Side-chain swaps in a nanobody against a halobacterial DUF7344 protein

The starting design is a nanobody (VHH) modelled against a DUF7344 domain-containing protein from Halobacteria, possibly a single domain of it. Every structure and binding effect here comes from computation, not measurement.

Target: MQSRQPGGPGEVVERWDRVFAALSAEPRRQIVTELMDVAPGEAVSLPEAGTNPALETEPERLQTQLHHHHLPVLADAGLVQWERDPFRAYRGRDFEEVTIVLESLYANVDAMPDRLVRGCRRLEREREQERDDDGGSSGYGVKG

Starting nanobody: EVQLVESGGGLVQAGGSLRLSCVASGIDVEKSLIAWYRQPPGNERDWVATIDEDKIYYADSVKGRFTVSRDNAKNTLYLQMNSLEPEDTATYYCWDLTNNIWGQGTLVTVSS

The two are predicted to dock like this:
Amino acid sequence: MQSRQPGGPGEVVERWDRVFAALSAEPRRQIVTELMDVAPGEAVSLPEAGTNPALETEPERLQTQLHHHHLPVLADAGLVQWERDPFRAYRGRDFEEVTIVLESLYANVDAMPDRLVRGCRRLEREREQERDDDGGSSGYGVKG
Amino acid sequence: EVQLVESGGGLVQAGGSLRLSCVASGIDVEKSLIAWYRQPPGNERDWVATIDEDKIYYADSVKGRFTVSRDNAKNTLYLQMNSLEPEDTATYYCWDLTNNIWGQGTLVTVSS
Repeated sequence: MQSRQPGGPGEVVERWDRVFAALSAEPRRQIVTELMDVAPGEAVSLPEAGTNPALETEPERLQTQLHHHHLPVLADAGLVQWERDPFRAYRGRDFEEVTIVLESLYANVDAMPDRLVRGCRRLEREREQERDDDGGSSGYGVKG
Repeated sequence: EVQLVESGGGLVQAGGSLRLSCVASGIDVEKSLIAWYRQPPGNERDWVATIDEDKIYYADSVKGRFTVSRDNAKNTLYLQMNSLEPEDTATYYCWDLTNNIWGQGTLVTVSS
């Protein structure tokens, strides 16, 4: 029985599945992370916001994947809005659903195995900041 | 139906001030994420400021000169623009991020 009741358990499960699907690709994580680092409502430039500089990604291939796959995935989930000319992205209506997950991970980065942190620039930076902040929970919530 | 209507634009001399209004219906501005944008003639839209509940963010180019405020009883946002410069000439829009609704815009012209 697939019952999609507003506010019911089936809808909650579908929201979680979409959040994790949104976070399952590095370009989408990069875009979300860049949007977390600017003011709400402020745009980020594409393809730059989807780039991980530690990876060797052909720029034209990334731009095609963003336009045809990654941005539609984020937009269909309500997490990101985007436009083509100029090519840039904005937070979507439901953006907080994905920020809560990422912020929870960042707050616990010291406990993460190295195999999940090493090579991910954002997580390495968060681990270094947790060390500098004396290990306390600082900057909880919005980064600005 | 969500609607945003900007008003208060006009012609002003450099150094002057204007107060723009964004009247909302169909949403509660107190609980909404709303941004001010501006589009200079022949250019792309530029972010000006955002209000997110009680937190207000400003672009560096307007910080210290522009102030956002809210009147919850009138369901209205304001943009107080002081020390205006010719570079502030633009059509000013308010944008409800939640519903992806833009107002029609109000033109501000700052003459030297």

Residues are numbered sequentially along each chain, without an antibody scheme. The nanobody's Leu33, Tyr37, Trp47, Thr50 and Tyr57 gather around the target loop from Ala39 to Glu42. Its CDR3 lies against target Gln81 and the stretch from Tyr90 to Arg93, while framework Glu44 and Arg45 reach target Pro86 and Arg88. Each candidate is made from, and compared with, the best design so far, called the template.

What happens when CDR2 tyrosine 57 changes to leucine? Prediction: the candidate ranks far worse. The tyrosine rests against target Ala39 and Pro40, and with leucine the model finds no reliable binding arrangement. Aromatic rings stack well on proline, which a shorter, branched side chain may fail to imitate.

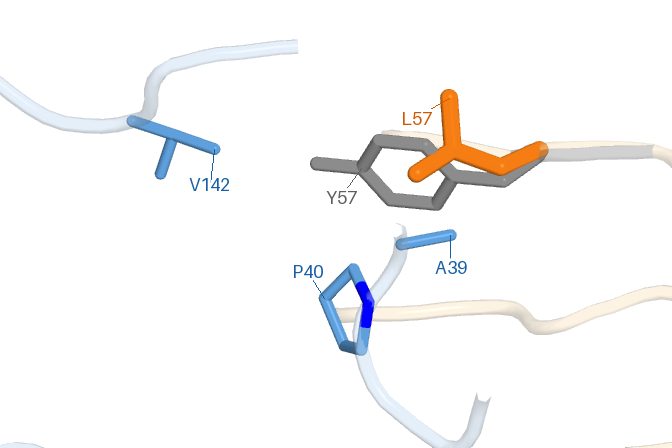
Tyrosine 57 to leucine, laid onto the template's pose near target Ala39 and Pro40, with the old side chain gray, the new one orange and target residues blue. Throughout, dashed lines are the polar contacts of just the one model drawn; the discussion ignores those that don't recur across predictions.

What about CDR1 leucine 33 to tryptophan, together with CDR3 leucine 97 to glutamine? Prediction: binding becomes much less likely. Leu33 touches target Pro40, while Leu97 lies against target Arg91 and Gly92 and hydrogen-bonds through its backbone to Gln81. The candidate has no dependable placement. Added bulk at 33 or polarity at 97 could be responsible.

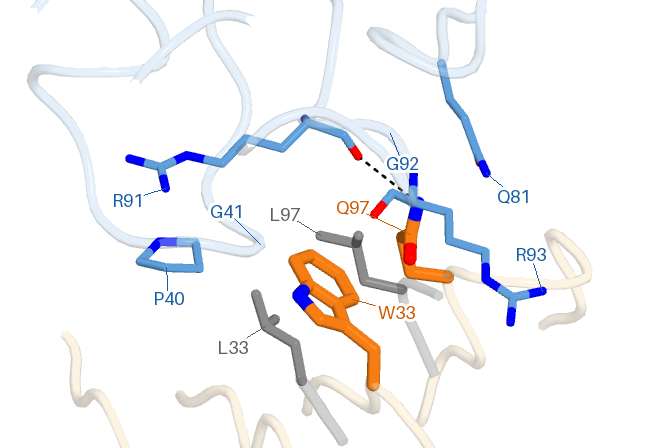
Leucine 33 to tryptophan and leucine 97 to glutamine, with target Pro40, Gln81 and Arg91 to Arg93.

How does tyrosine 57 to phenylalanine fare alongside CDR3 asparagine 100 to arginine? Prediction: the effect is strongly negative. Phenylalanine keeps the ring that meets target Ala39 and Pro40 but lacks the hydroxyl. Arginine puts a long, charged chain where Asn100 hydrogen-bonds to target Gln81. No convincing complex forms, and the two swaps cannot be judged separately.

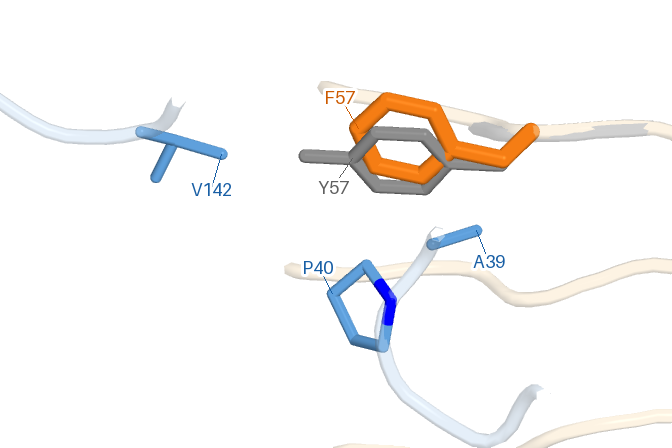
Tyrosine 57 to phenylalanine, laid onto the template's pose near target Ala39 and Pro40.

And CDR2 threonine 50 to valine, with asparagine 100 to glutamine? Prediction: affinity decreases sharply. Thr50 touches target Pro40 and hydrogen-bonds to its backbone, and valine has a similar shape but no hydroxyl. Glutamine lengthens the side chain that bonds to target Gln81. The modelled complex becomes uncertain, and either change could be the cause.

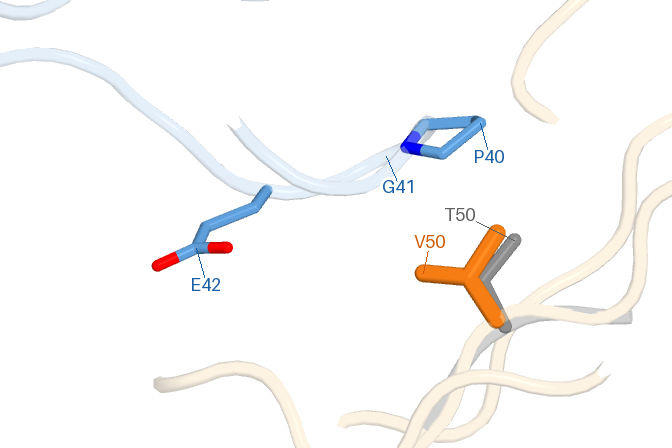
Threonine 50 to valine, laid onto the template's pose beside target Pro40, Gly41 and Glu42.

What comes of changing both leucine 97 and threonine 98 to glutamate in CDR3? Prediction: the pair is very damaging. The original residues lie against target Arg91, Gly92 and Arg93, so negative charges might seem complementary, yet the model cannot place this candidate with confidence. Nearby arginines do not guarantee salt bridges, which need suitable geometry.

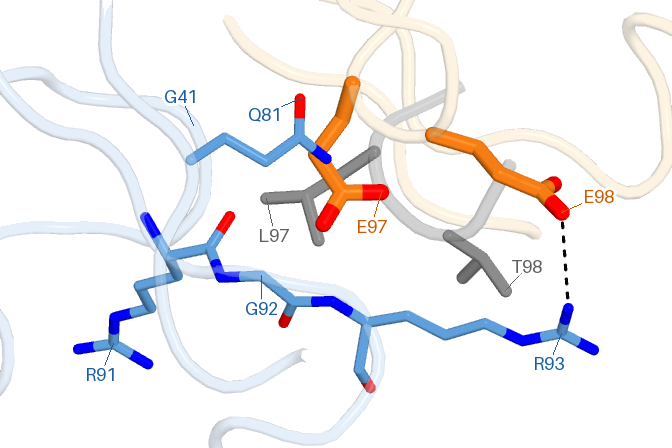
Leucine 97 and threonine 98, each to glutamate, with target Gln81 and Arg91 to Arg93.

What does leucine 33 to glutamine do in CDR1? Prediction: the candidate ranks better and becomes the template. Leucine sits against target Pro40, whereas glutamine only grazes it. A polar side chain may suit a partly exposed position, but the contacts themselves do not explain the gain.

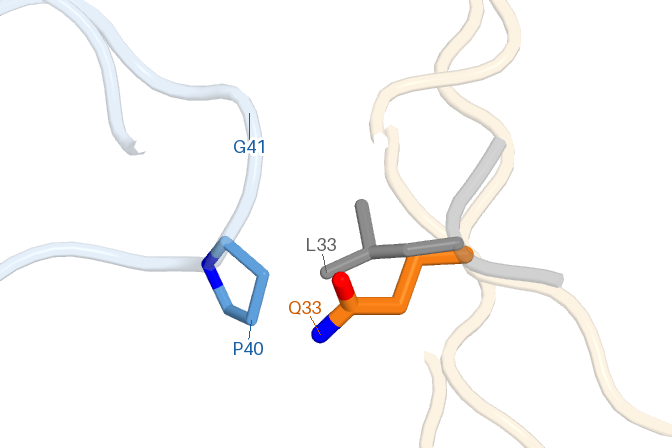
Leucine 33 to glutamine, near target Pro40 and Gly41.

What follows from CDR2 glutamate 53 to lysine, combined with threonine 98 to alanine? Prediction: affinity increases, and both swaps join Gln33 in the template. Neither residue at 53 makes lasting contact with the target. Ala98 keeps threonine's packing against target Arg93 and adds a backbone hydrogen bond to it, and the nanobody's Asn99 now bonds to Arg93 too. A smaller side chain may let the loop settle closer, although the charge reversal at 53 could also contribute.

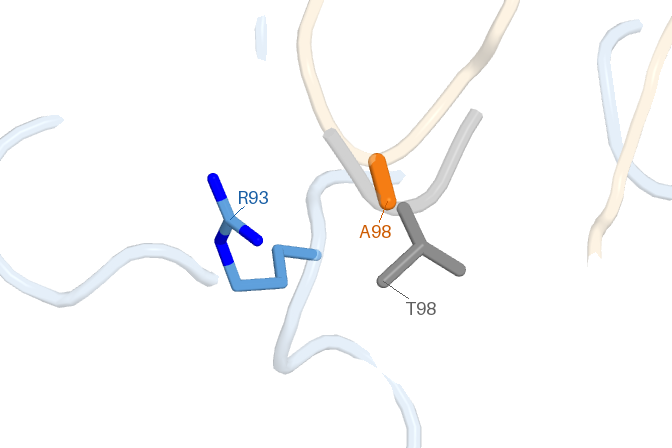
Threonine 98 to alanine, beside target Arg93.

How does the model respond to threonine 50 to isoleucine? Prediction: binding is far less likely. Isoleucine keeps threonine's branching but is larger, and its side chain cannot hydrogen-bond to the backbone of target Pro40. No trustworthy placement emerges, which suggests that this spot needs the hydroxyl, the small size or both.

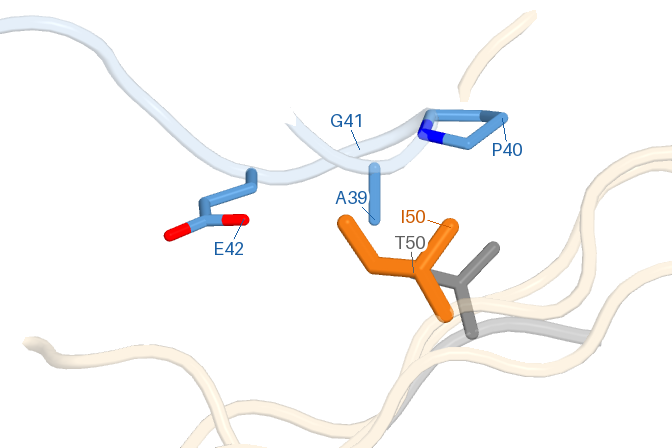
Threonine 50 to isoleucine, laid onto the template's pose beside target Ala39 to Glu42.

What if leucine 97 changes to glutamine and alanine 98 to glycine? Prediction: the candidate ranks worse. Gln97 retains the contacts with target Gln81 and Arg91 and hydrogen-bonds to the backbone of Gly92, and the nanobody's Gln33 moves closer to target Pro40. Gly98, however, loses the backbone bond to target Arg93 and scarcely reaches it. The new contacts evidently do not make up for the combined changes.

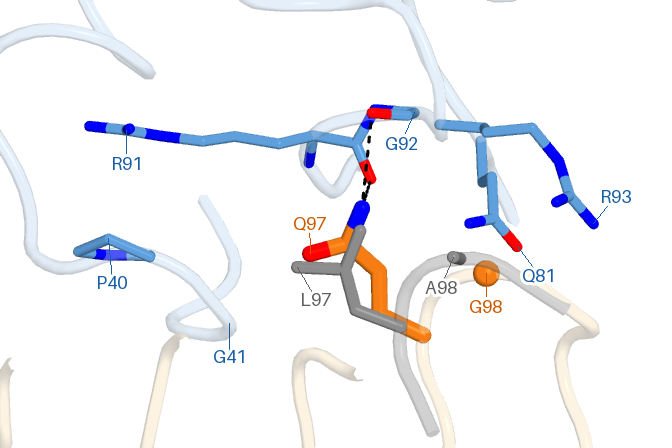
Leucine 97 to glutamine and alanine 98 to glycine, with target Gln81 and Arg91 to Arg93.

Where does threonine 50 to leucine lead? Prediction: the effect is strongly negative. Again a hydrocarbon replaces the side chain that bonds to the backbone of target Pro40, and again the complex is unresolved. Valine, isoleucine and leucine differ in shape but all lack a hydroxyl, making that group a plausible common factor, though valine came with another swap.

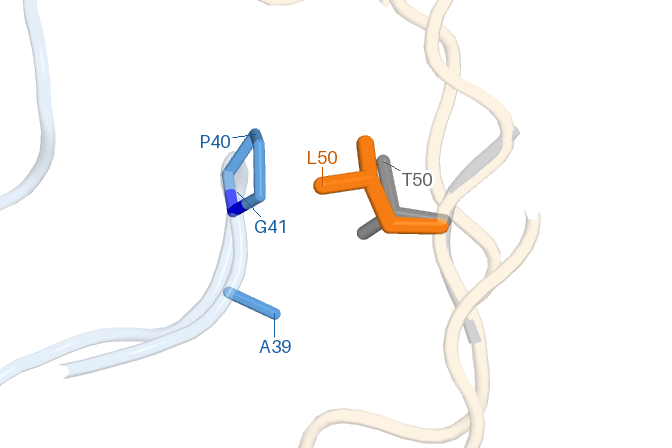
Threonine 50 to leucine, laid onto the template's pose beside target Ala39, Pro40 and Gly41.

What is the effect of tyrosine 57 to glutamine? Prediction: affinity falls steeply. Glutamine can hydrogen-bond, but it has no broad ring to lay over target Ala39 and Pro40, and the model settles on no clear arrangement. Polarity alone appears unable to replace tyrosine.

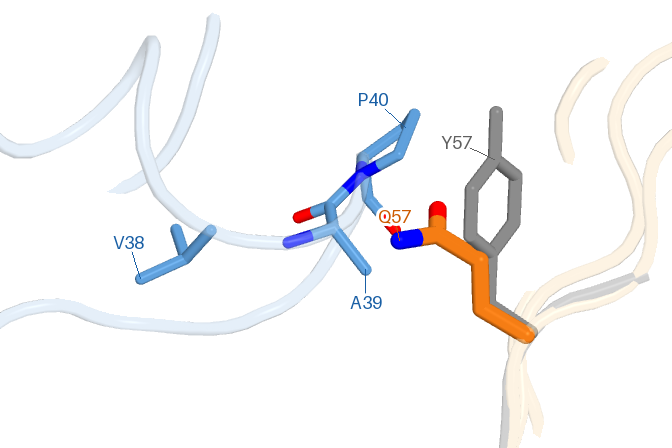
Tyrosine 57 to glutamine, laid onto the template's pose near target Val38, Ala39 and Pro40.

How do leucine 97 to isoleucine and alanine 98 to proline work together? Prediction: they are tolerated, with little change in rank, and the template stays. Ile97 keeps the backbone bond to target Gln81 but leans on Gly41 instead of Arg91 and Gly92. Pro98, which has no backbone NH, touches target Arg93 without the hydrogen bond. The nanobody's Gln33 packs against target Pro40, while its Asp52 comes near the like-charged target Glu96. These gains and losses may roughly cancel.

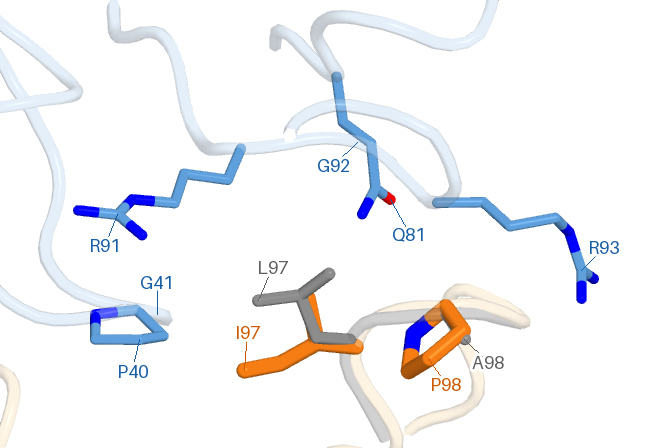
Leucine 97 to isoleucine and alanine 98 to proline, with target Gly41, Gln81 and Arg91 to Arg93.

What does leucine 97 to glutamate do alone? Prediction: the candidate ranks far worse. Leucine's fit against target Arg91 and Gly92 gives way to no credible complex, so this swap is damaging even without a second glutamate at 98. Partly burying a charge here probably costs more than the neighbouring arginines repay.

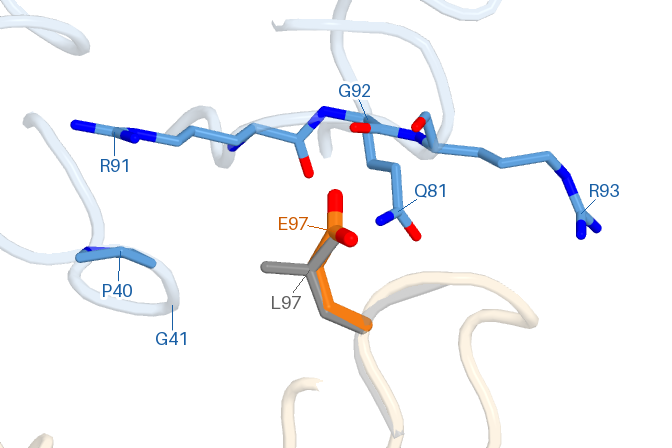
Leucine 97 to glutamate, laid onto the template's pose near target Gln81 and Arg91 to Arg93.

And leucine 97 to isoleucine alone? Prediction: affinity is essentially unchanged, and the swap is not carried forward. Isoleucine holds the backbone bond to target Gln81 and shifts its packing to Pro40 and Gly41, while the nanobody's Ala98 loses its backbone bond to target Arg93. The position seems to accept either hydrophobic shape.

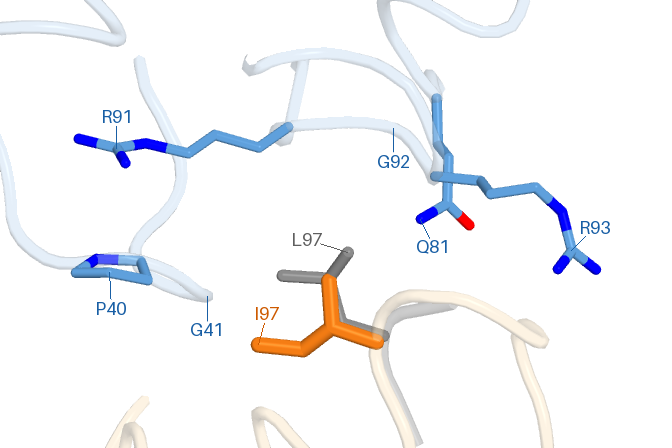
Leucine 97 to isoleucine, with target Pro40, Gly41, Gln81 and Arg91 to Arg93.

What results from tyrosine 57 to isoleucine? Prediction: the swap is highly damaging. With the ring over target Ala39 and Pro40 gone, the nanobody has no well-defined position. As with leucine, being hydrophobic is apparently not enough, and tyrosine's flat face or reach may be what matters.

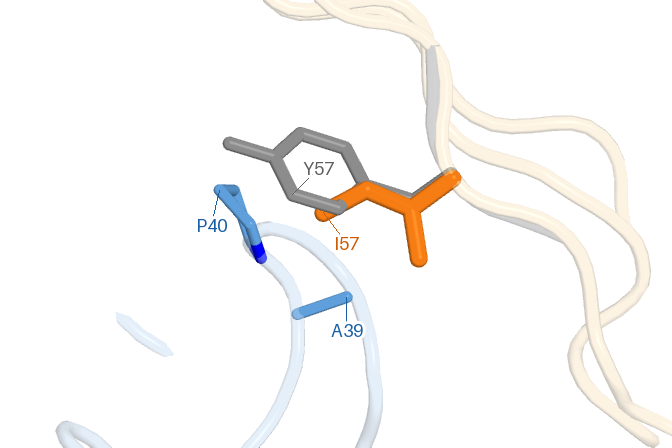
Tyrosine 57 to isoleucine, laid onto the template's pose near target Ala39 and Pro40.

How does alanine 98 to glycine fare alone? Prediction: the effect is neutral, so alanine stays. Glycine only brushes target Arg93 and loses the backbone bond, which therefore looks dispensable. The earlier decline with Gln97 and Gly98 probably comes from the glutamine or from the combination.

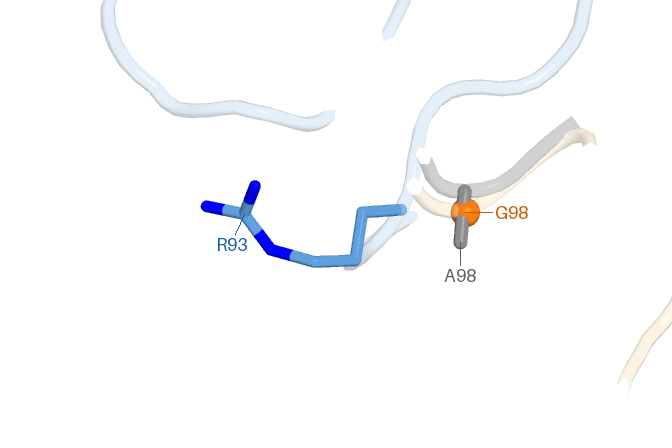
Alanine 98 to glycine, beside target Arg93.

The best design carries leucine 33 to glutamine, glutamate 53 to lysine and threonine 98 to alanine. It ranks far better than the start, with a confidently predicted interface in which framework Arg45 also forms a salt bridge with target Glu83.

Final nanobody: EVQLVESGGGLVQAGGSLRLSCVASGIDVEKSQIAWYRQPPGNERDWVATIDKDKIYYADSVKGRFTVSRDNAKNTLYLQMNSLEPEDTATYYCWDLANNIWGQGTLVTVSS

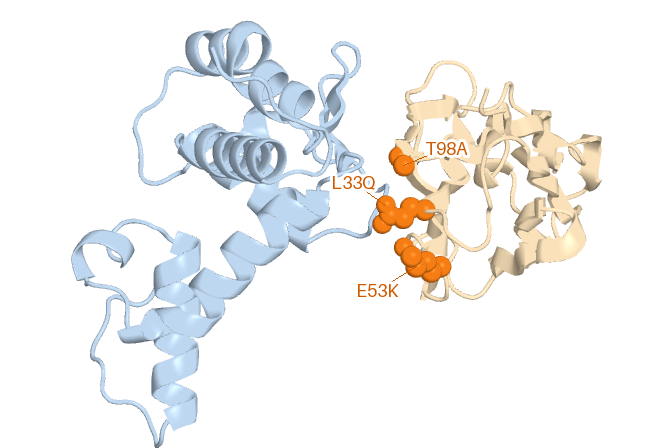
The whole final complex, with the target pale blue, the nanobody pale orange and the side chains that differ from the start as orange spheres.

For this target, the predictions favor a close fit around its Ala39 to Glu42 loop, with tyrosine at nanobody position 57 covering Ala39 and Pro40, and threonine at 50 bonding to the Pro40 backbone. Nanobody Tyr37, Arg45, Trp47 and Trp95 also carry the modelled interface but are never varied. Glutamine is preferred to leucine at 33.

In CDR3, the predictions favor leucine or isoleucine at 97, with the backbone bonded to target Gln81. Alanine at 98, gained together with Lys53, suits the spot beside target Arg93, and glycine is tolerated, as is proline alongside Ile97. Asn100 is reasonable to keep against target Gln81, though its replacements appear only in pairs. The swaps to avoid, by the model, are non-aromatic residues at 57, hydrocarbon side chains at 50, and glutamate or probably glutamine at 97.